Q: What is the target, and where does the binder sit?

A: The target is a putative pre-16S rRNA nuclease from Bacteroidales, possibly a single domain of it. A 72-residue minibinder lays two helices across a site made mostly of helices and loops, with hydrophobic patches and several charged residues.

Q: Here is the target sequence: MDRIVGIDYGRKRVGVAVSDPLGIFASALDTVHSAKIIEYLENYARKERVVRFVVGWPVNMDGRPSESQKDVEVFLKQLAKAFPDIPVTLEDERFTSVLAHRAMIDGGMKYSDRRDKASVDRISAAIILQSFLDRSANMPGGPQI

And here is the starting binder: LEEQARWWLRLTRIQIRGVREYIGKDERKIAELGPNSGKYQRSLAFLQRLLRKYQRQERRLIRFLAAIERAR

Backbone model:
Amino acid sequence: MDRIVGIDYGRKRVGVAVSDPLGIFASALDTVHSAKIIEYLENYARKERVVRFVVGWPVNMDGRPSESQKDVEVFLKQLAKAFPDIPVTLEDERFTSVLAHRAMIDGGMKYSDRRDKASVDRISAAIILQSFLDRSANMPGGPQI
Amino acid sequence: LEEQARWWLRLTRIQIRGVREYIGKDERKIAELGPNSGKYQRSLAFLQRLLRKYQRQERRLIRFLAAIERAR
């Protein structure tokens, strides 16, 4: 079945989320060391049909470019080289890490130990991917089911 | 998919509360800094768009869960 993969790229760690086969909901999948992310995605794509990558695009809260954009640009080149036929969508990630942290603390939402930075990364990737899925699903009626 | 929808509804409500808190912080900074508050005005504009987005998401999730209940 077709999968859309959401990515919160960081210098050390990468959060990974995946859509259900119907493309309705994002779920946190994994946190991967940045040096291994392309290998990880290649292994995943052998098992599942990946039809799109959605990558968080770092922007400061005031709209100006973030220092992290260069790291993401390097990653995007690596991604395009490894997967030349899979489209990549950039999603504004402003505020996502703040919201992921609040989700773990305020809501008791745990995919792993809530003191674990890896959990924030995975939830952030899920927030990024869900934003894309909601925008893609004919907005007046919400998710298509 | 019901479990995923309920998870996202909880998260969305947390997101709405968080965005509202930061809207308040930006508004206070704008009042405090006056002419030098441009970056907070841009941040506020973004957060207001984000709030509307999450409010729409909340409504869709409520409709989704209601549709599941009707299909039982």

What kind of evidence is there?

A: All structures and binding outcomes here are computed predictions, not measurements.

Q: How does the candidate p.Leu11Tyr + p.Phe46Trp fare?

A: It is a far poorer predicted binder than the start, which remains the working design. In the binder's first helix, Leu11 touches target Ala103, Met109 and Ile127; tyrosine keeps only Ile127. In the second helix, position 46 trades target Met61 and Arg94 for Phe95 and Val98, and the binder shifts. The larger rings may fit badly, but either could be responsible.

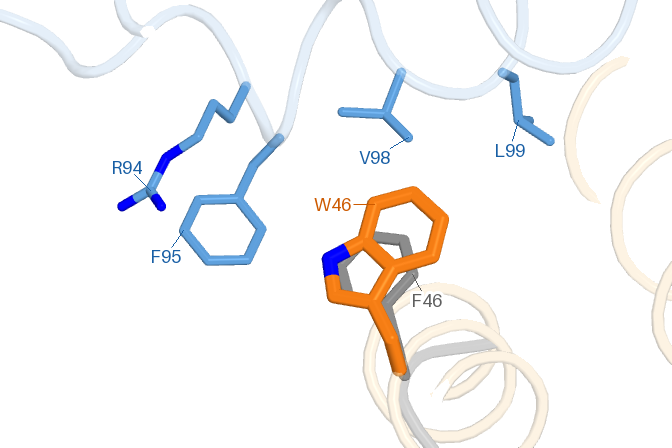
Close-up of p.Phe46Trp with target Arg94, Phe95, Val98 and Leu99 in blue, the old side chain in gray overlaid on the new pose, and the new one in orange. Only one of the repeated predictions is pictured each time, with dashes for its possible hydrogen bonds; a bond that most other predictions lack is treated as absent in the text.

Q: What about p.Trp7Asn + p.Arg10Lys?

A: Predicted binding is about the same, and neither substitution is kept. Both first-helix positions lose contact with target Met109, and lysine lacks arginine's hydrogen bond to the backbone of target Gly107. Those contacts appear dispensable.

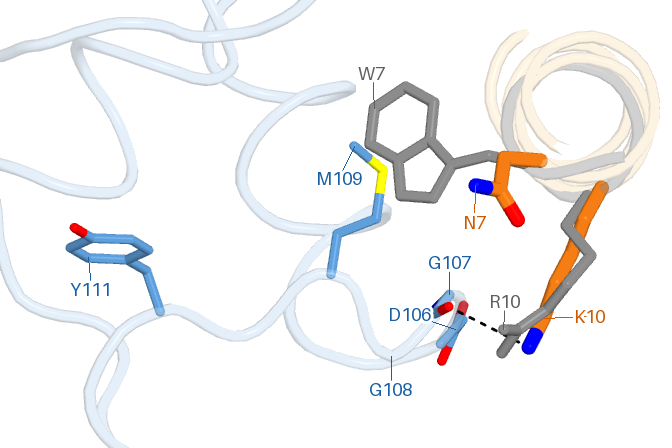
The substitutions p.Trp7Asn + p.Arg10Lys, with target Asp106, Gly107 and Met109.

Q: And p.Trp7Thr + p.Arg63Ala?

A: The calculation strongly disfavors the pair, so it is dropped. Beforehand, binder Trp7 touches target Met109, while Arg63 in the binder's second helix has no stable partner on the target. The altered binder cannot be placed reliably, so contacts offer no explanation.

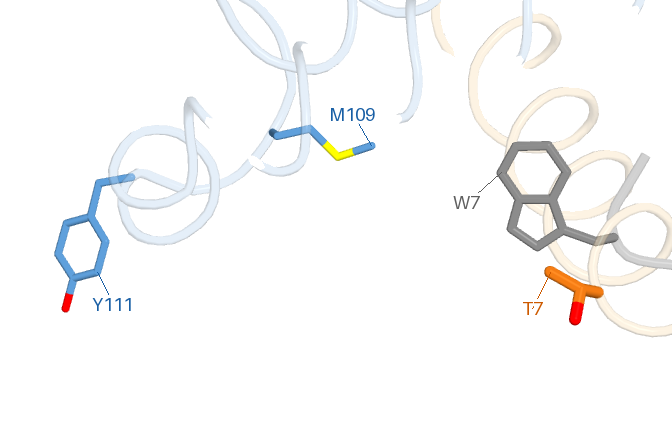
The substitution p.Trp7Thr, with target Met109 and Tyr111.

Q: What does p.Gln57Arg do?

A: It is predicted to strengthen binding, and this candidate becomes the working design. The glutamine, in the second helix, already rests against target Asp134. Arginine keeps that contact and adds a salt bridge, so pairing opposite charges probably accounts for the gain, even though binder Phe64 loses touch with target Phe25.

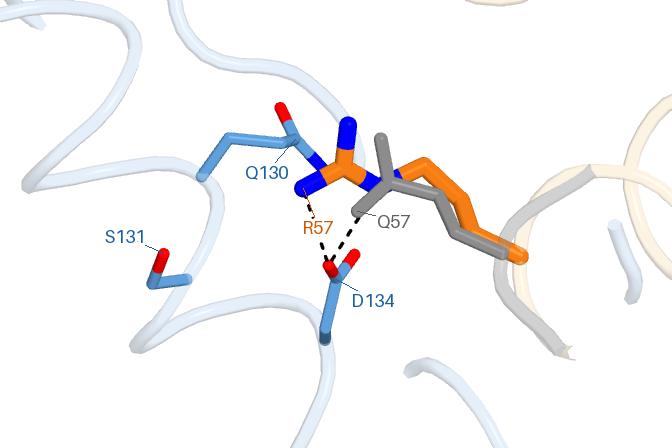
The substitution p.Gln57Arg, with target Gln130, Ser131 and Asp134.

Q: How does p.Gln4Phe + p.Gly18Glu compare with that?

A: The modelled interface deteriorates sharply, and this first-helix pair is discarded. Position 4 still touches target Phe25. Where glycine only grazes target Phe95 and Arg102, glutamate meets target Leu99 and forms a salt bridge with Arg102. However, binder Glu21 loses its own bridge to that arginine and the pose changes, so the new charge pair may merely displace an existing one.

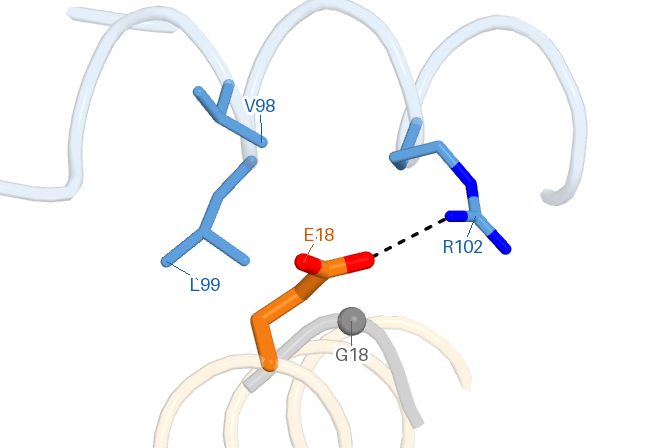
The substitution p.Gly18Glu, with target Val98, Leu99 and Arg102.

Q: What happens with p.Val19Ile?

A: Predicted binding hardly changes, so valine stays. Both side chains reach from the first helix to target Phe95. The extra carbon seems tolerated without benefit, despite a few added contacts elsewhere.

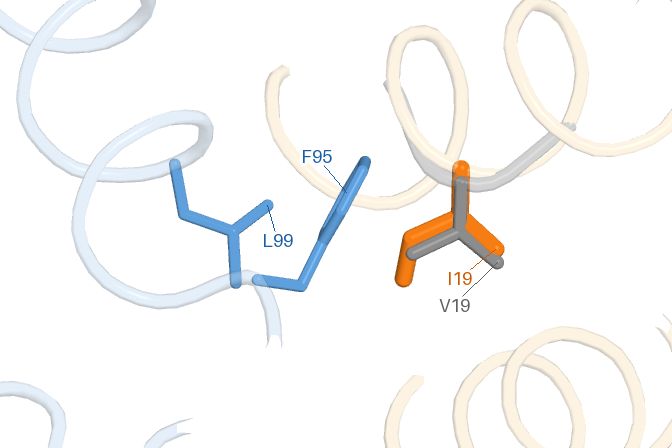
The substitution p.Val19Ile, with target Phe95 and Leu99.

Q: And with p.Gln15Tyr + p.Phe46Trp?

A: This is a poorer predicted binder and is set aside. Tyrosine preserves the first helix's contact with target Leu99. Binder Phe46, though, lies against target Met61, Asp92 and Arg94, whereas tryptophan finds no lasting contact. Tryptophan here features in another setback, which makes it suspect without isolating it.

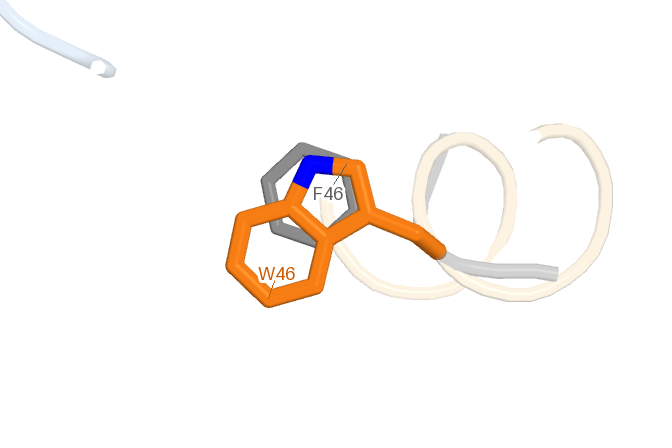
The substitution p.Phe46Trp, with the old binder overlaid on the new pose and no target residue near enough to draw.

Q: What comes of p.Leu1Ile + p.Phe46Lys?

A: Predicted binding is much weaker, and neither is adopted. At the binder's N-terminus, isoleucine keeps target Phe25 but loses Ile24. Lysine gives up the phenylalanine's packing and puts a positive charge near target Arg94. The binder moves, and its Val19 and Tyr22 leave target Phe95. Repulsion and lost hydrophobic contact are plausible causes.

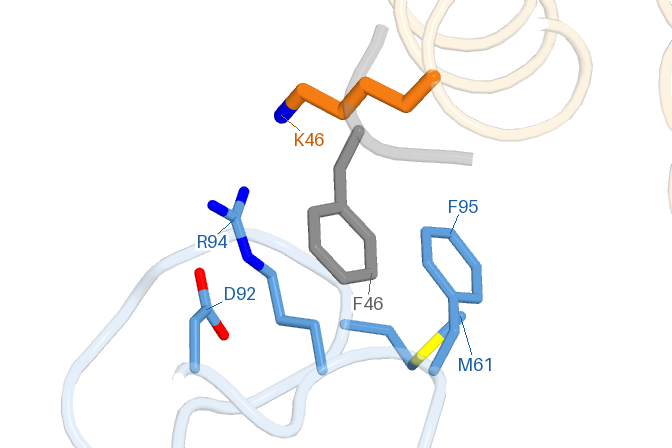
The substitution p.Phe46Lys, with target Met61, Asp92, Arg94 and Phe95.

Q: How about p.Leu11Val + p.Arg57Thr?

A: The pair is predicted to weaken binding, so the working design stands. Valine touches target Ala103, as leucine does. Threonine hydrogen-bonds to target Asp134 but cannot make arginine's salt bridge. That loss is a likely contributor, though the smaller side chain at 11 may also matter.

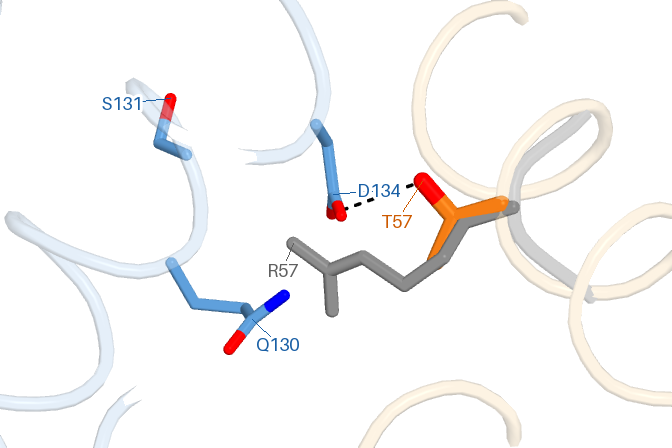
The substitution p.Arg57Thr, with target Gln130, Ser131 and Asp134.

Q: What is the outcome for p.Gln4Met + p.Leu47Met?

A: The calculation has no real preference, and the pair is not retained. Binder Met4 keeps target Phe25 and also reaches Ser27. In the second helix, Met47 holds target Phe95 but loses leucine's contact with target Met61. The effects may cancel, or both may be small.

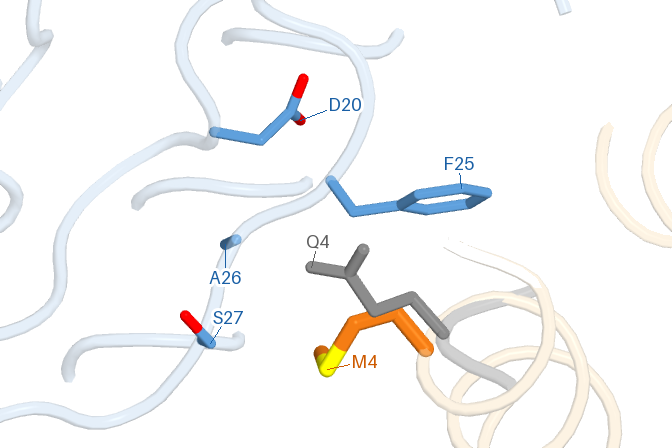
The substitution p.Gln4Met, with target Asp20, Phe25, Ala26 and Ser27.

Q: And for p.Gln4Phe + p.Trp7Asn?

A: It is a far poorer predicted binder and goes no further. The contacts say little about why: position 4 still meets target Phe25, and position 7 has no stable contact in either this candidate or the working design. Since Asn7 is tolerated in an earlier pair, while Phe4 recurs in large losses, suspicion falls on the binder's new phenylalanine.

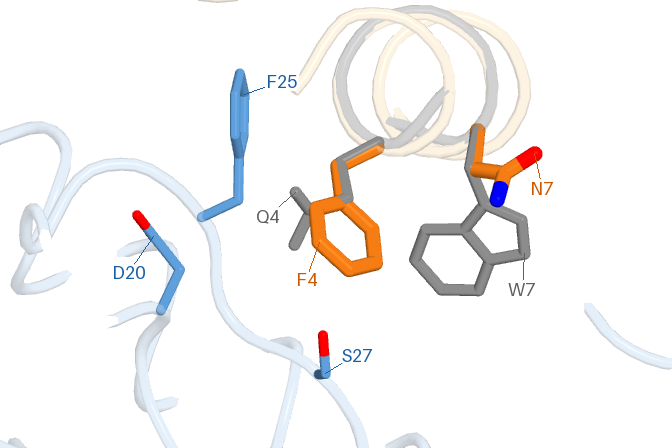
The substitutions p.Gln4Phe + p.Trp7Asn, with target Asp20, Phe25 and Ser27.

Q: What does p.Ala5Met change?

A: The modelled interface deteriorates, so alanine remains. Either residue touches target Phe25 from the first helix, and the contacts reveal no cause. Perhaps the space beside that ring suits a short side chain.

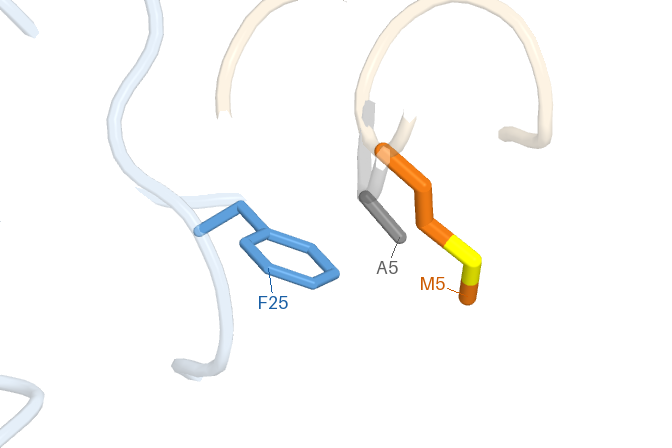
The substitution p.Ala5Met, with target Phe25.

Q: Where does p.Ile14Ala + p.Lys53Arg land?

A: Predicted binding is roughly level, and the working design is unchanged. In the first helix, alanine retains target Ala103 and Asp106 but no longer reaches Arg102. In the second, arginine exchanges a hydrogen bond to target Ser131 for a salt bridge with target Glu91, while approaching the target's positive Arg135. Repulsion and lost packing may offset the new bridge.

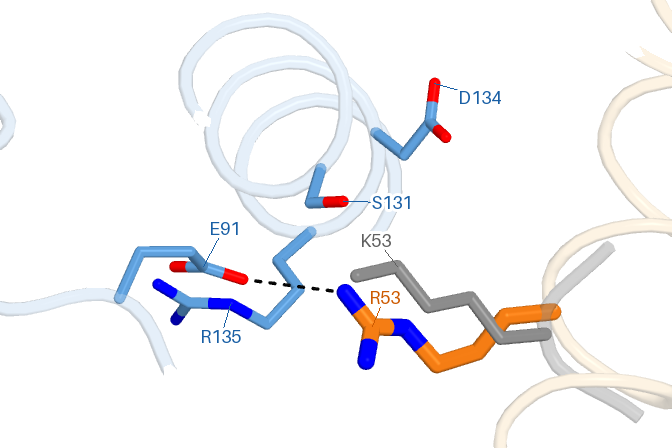
The substitution p.Lys53Arg, with target Glu91, Ser131 and Arg135.

Q: What about p.Gln4His + p.Gly18Ala?

A: The calculation favors this candidate, and both substitutions join Arg57 in the working design. Histidine stays against target Phe25 and adds a hydrogen bond to target Ser27. Alanine's methyl group settles against target Phe95 and Arg102, which glycine only brushes, and alanine generally stabilizes helices better too. Either substitution could supply the gain.

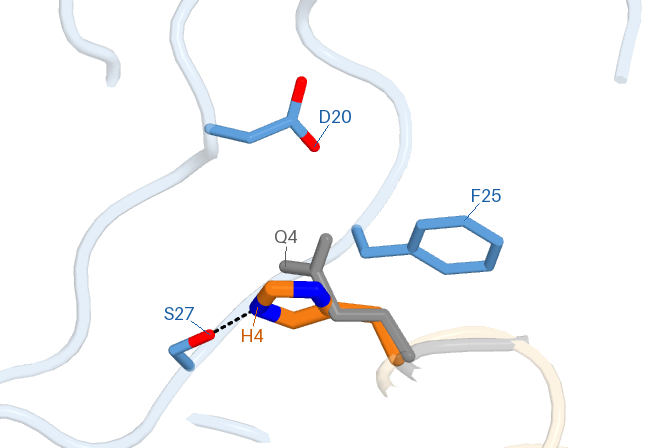
The substitution p.Gln4His, with target Asp20, Phe25 and Ser27.

Q: How does p.Gln15Phe fare?

A: It gives a better predicted binder and is carried forward. Glutamine touches target Leu99, while phenylalanine spans both Leu99 and Ile127, and a nonpolar ring plausibly suits that hydrophobic patch better than an amide. Elsewhere, binder Trp8 gains a hydrogen bond to target Gln130, although binder Ala18 loses target Phe95. The earlier tyrosine at 15 comes paired with Trp46, so it is no clean test of a ring here.

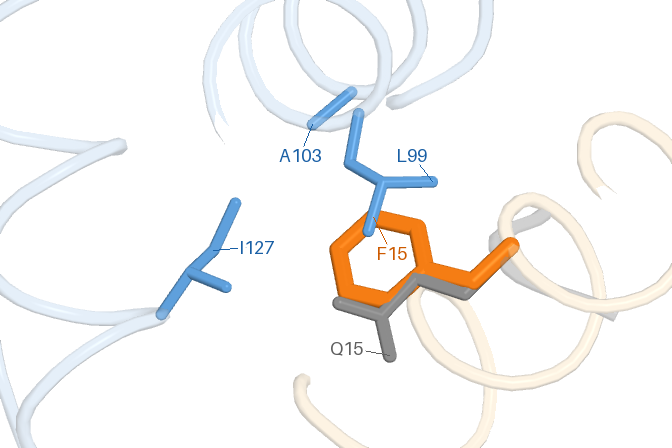
The substitution p.Gln15Phe, with target Leu99, Ala103 and Ile127.

Q: And p.Tyr22His?

A: The modelled interface is about as good as before, and tyrosine stays. From the first helix, it covers target Phe95 and Val98; the smaller histidine meets only Phe95, at no evident cost.

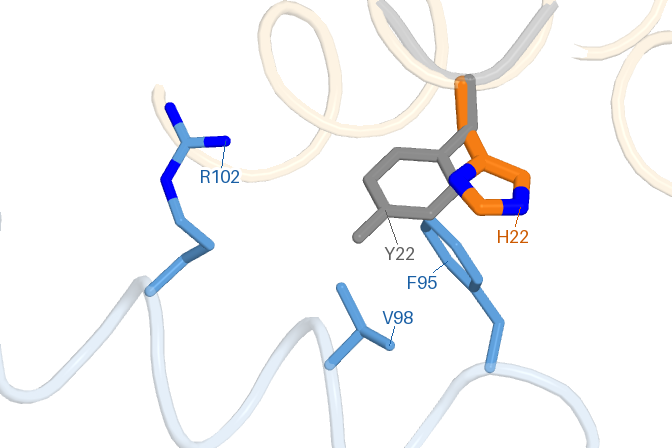
The substitution p.Tyr22His, with target Phe95, Val98 and Arg102.

Q: What about p.Tyr22Ala?

A: Predicted binding again holds steady, and the substitution is not taken up. Even alanine touches target Phe95, though the Val98 contact disappears, as does a salt bridge from binder Arg42 to target Asp62. Position 22 apparently needs no ring.

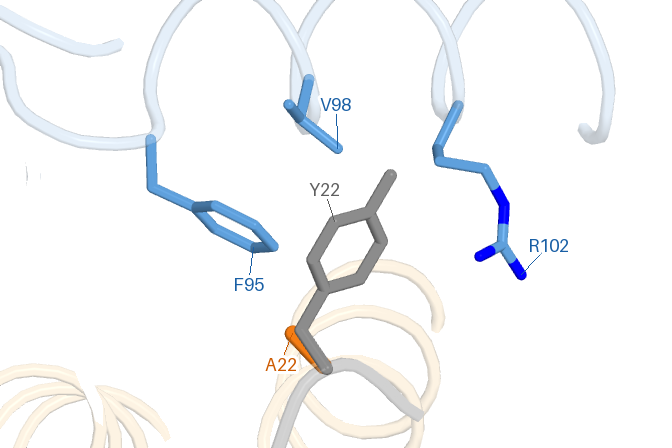
The substitution p.Tyr22Ala, with target Phe95, Val98 and Arg102.

Q: What happens with p.Ala5Arg + p.Arg57Asn?

A: Predicted binding is weaker, and the pair is dropped. Binder Arg5 still touches target Phe25, but its neighbor His4 loses the hydrogen bond to target Ser27. Asparagine replaces the salt bridge to target Asp134 with a hydrogen bond. Bulk at 5 and lost charge at 57 both echo earlier setbacks, and their effects cannot be separated.

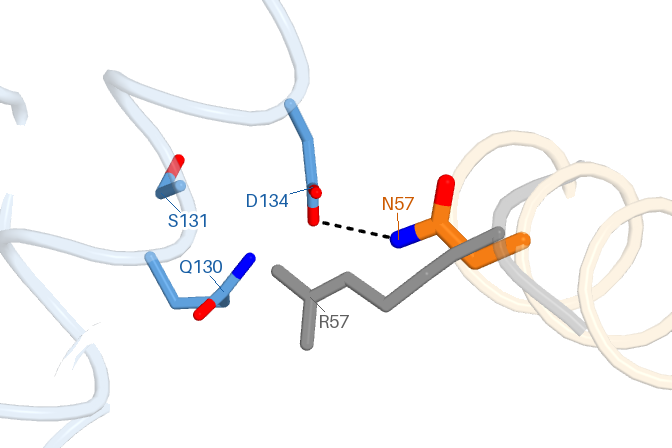
The substitution p.Arg57Asn, with target Gln130, Ser131 and Asp134.

Q: Which design comes out best overall?

A: The one carrying p.Gln4His + p.Gln15Phe + p.Gly18Ala + p.Gln57Arg. It is a far better predicted binder than the start, and its interface is modelled with confidence.

Its sequence is: LEEHARWWLRLTRIFIRAVREYIGKDERKIAELGPNSGKYQRSLAFLQRLLRKYQRRERRLIRFLAAIERAR

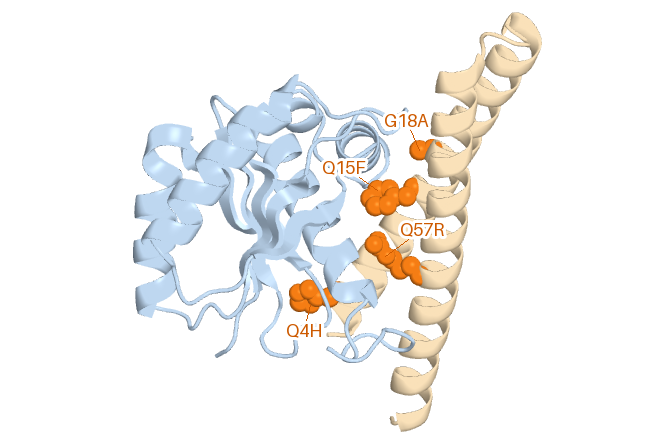
The whole final complex, with the target in pale blue, the binder in pale orange and side chains that differ from the start as orange spheres.

Q: So what does this target want from a binder?

A: The predictions favor hydrophobic coverage backed by well-placed polar partners. The clearest evidence, from single substitutions, supports phenylalanine at binder position 15 against target Leu99 and Ile127, and arginine at 57 opposite target Asp134. Histidine at 4, bonding to target Ser27, and alanine at 18, beside target Arg102, are favored as a pair.

Around target Phe25, the modelled interface relies on the binder's small Ala5 and on Trp8, which also reaches target Ala126, Ile127 and Gln130, though it is never varied. Binder Val19, Leu47 and Leu50 cover target Phe95, while binder Leu11 and Phe46 seem worth preserving. Position 22 tolerates smaller residues.

The calculation disfavors methionine at 5. With less certainty, because the substitutions come in pairs, it also argues against phenylalanine at 4, arginine at 5, glutamate at 18, tryptophan or lysine at 46, and short neutral residues at 57 that surrender the salt bridge.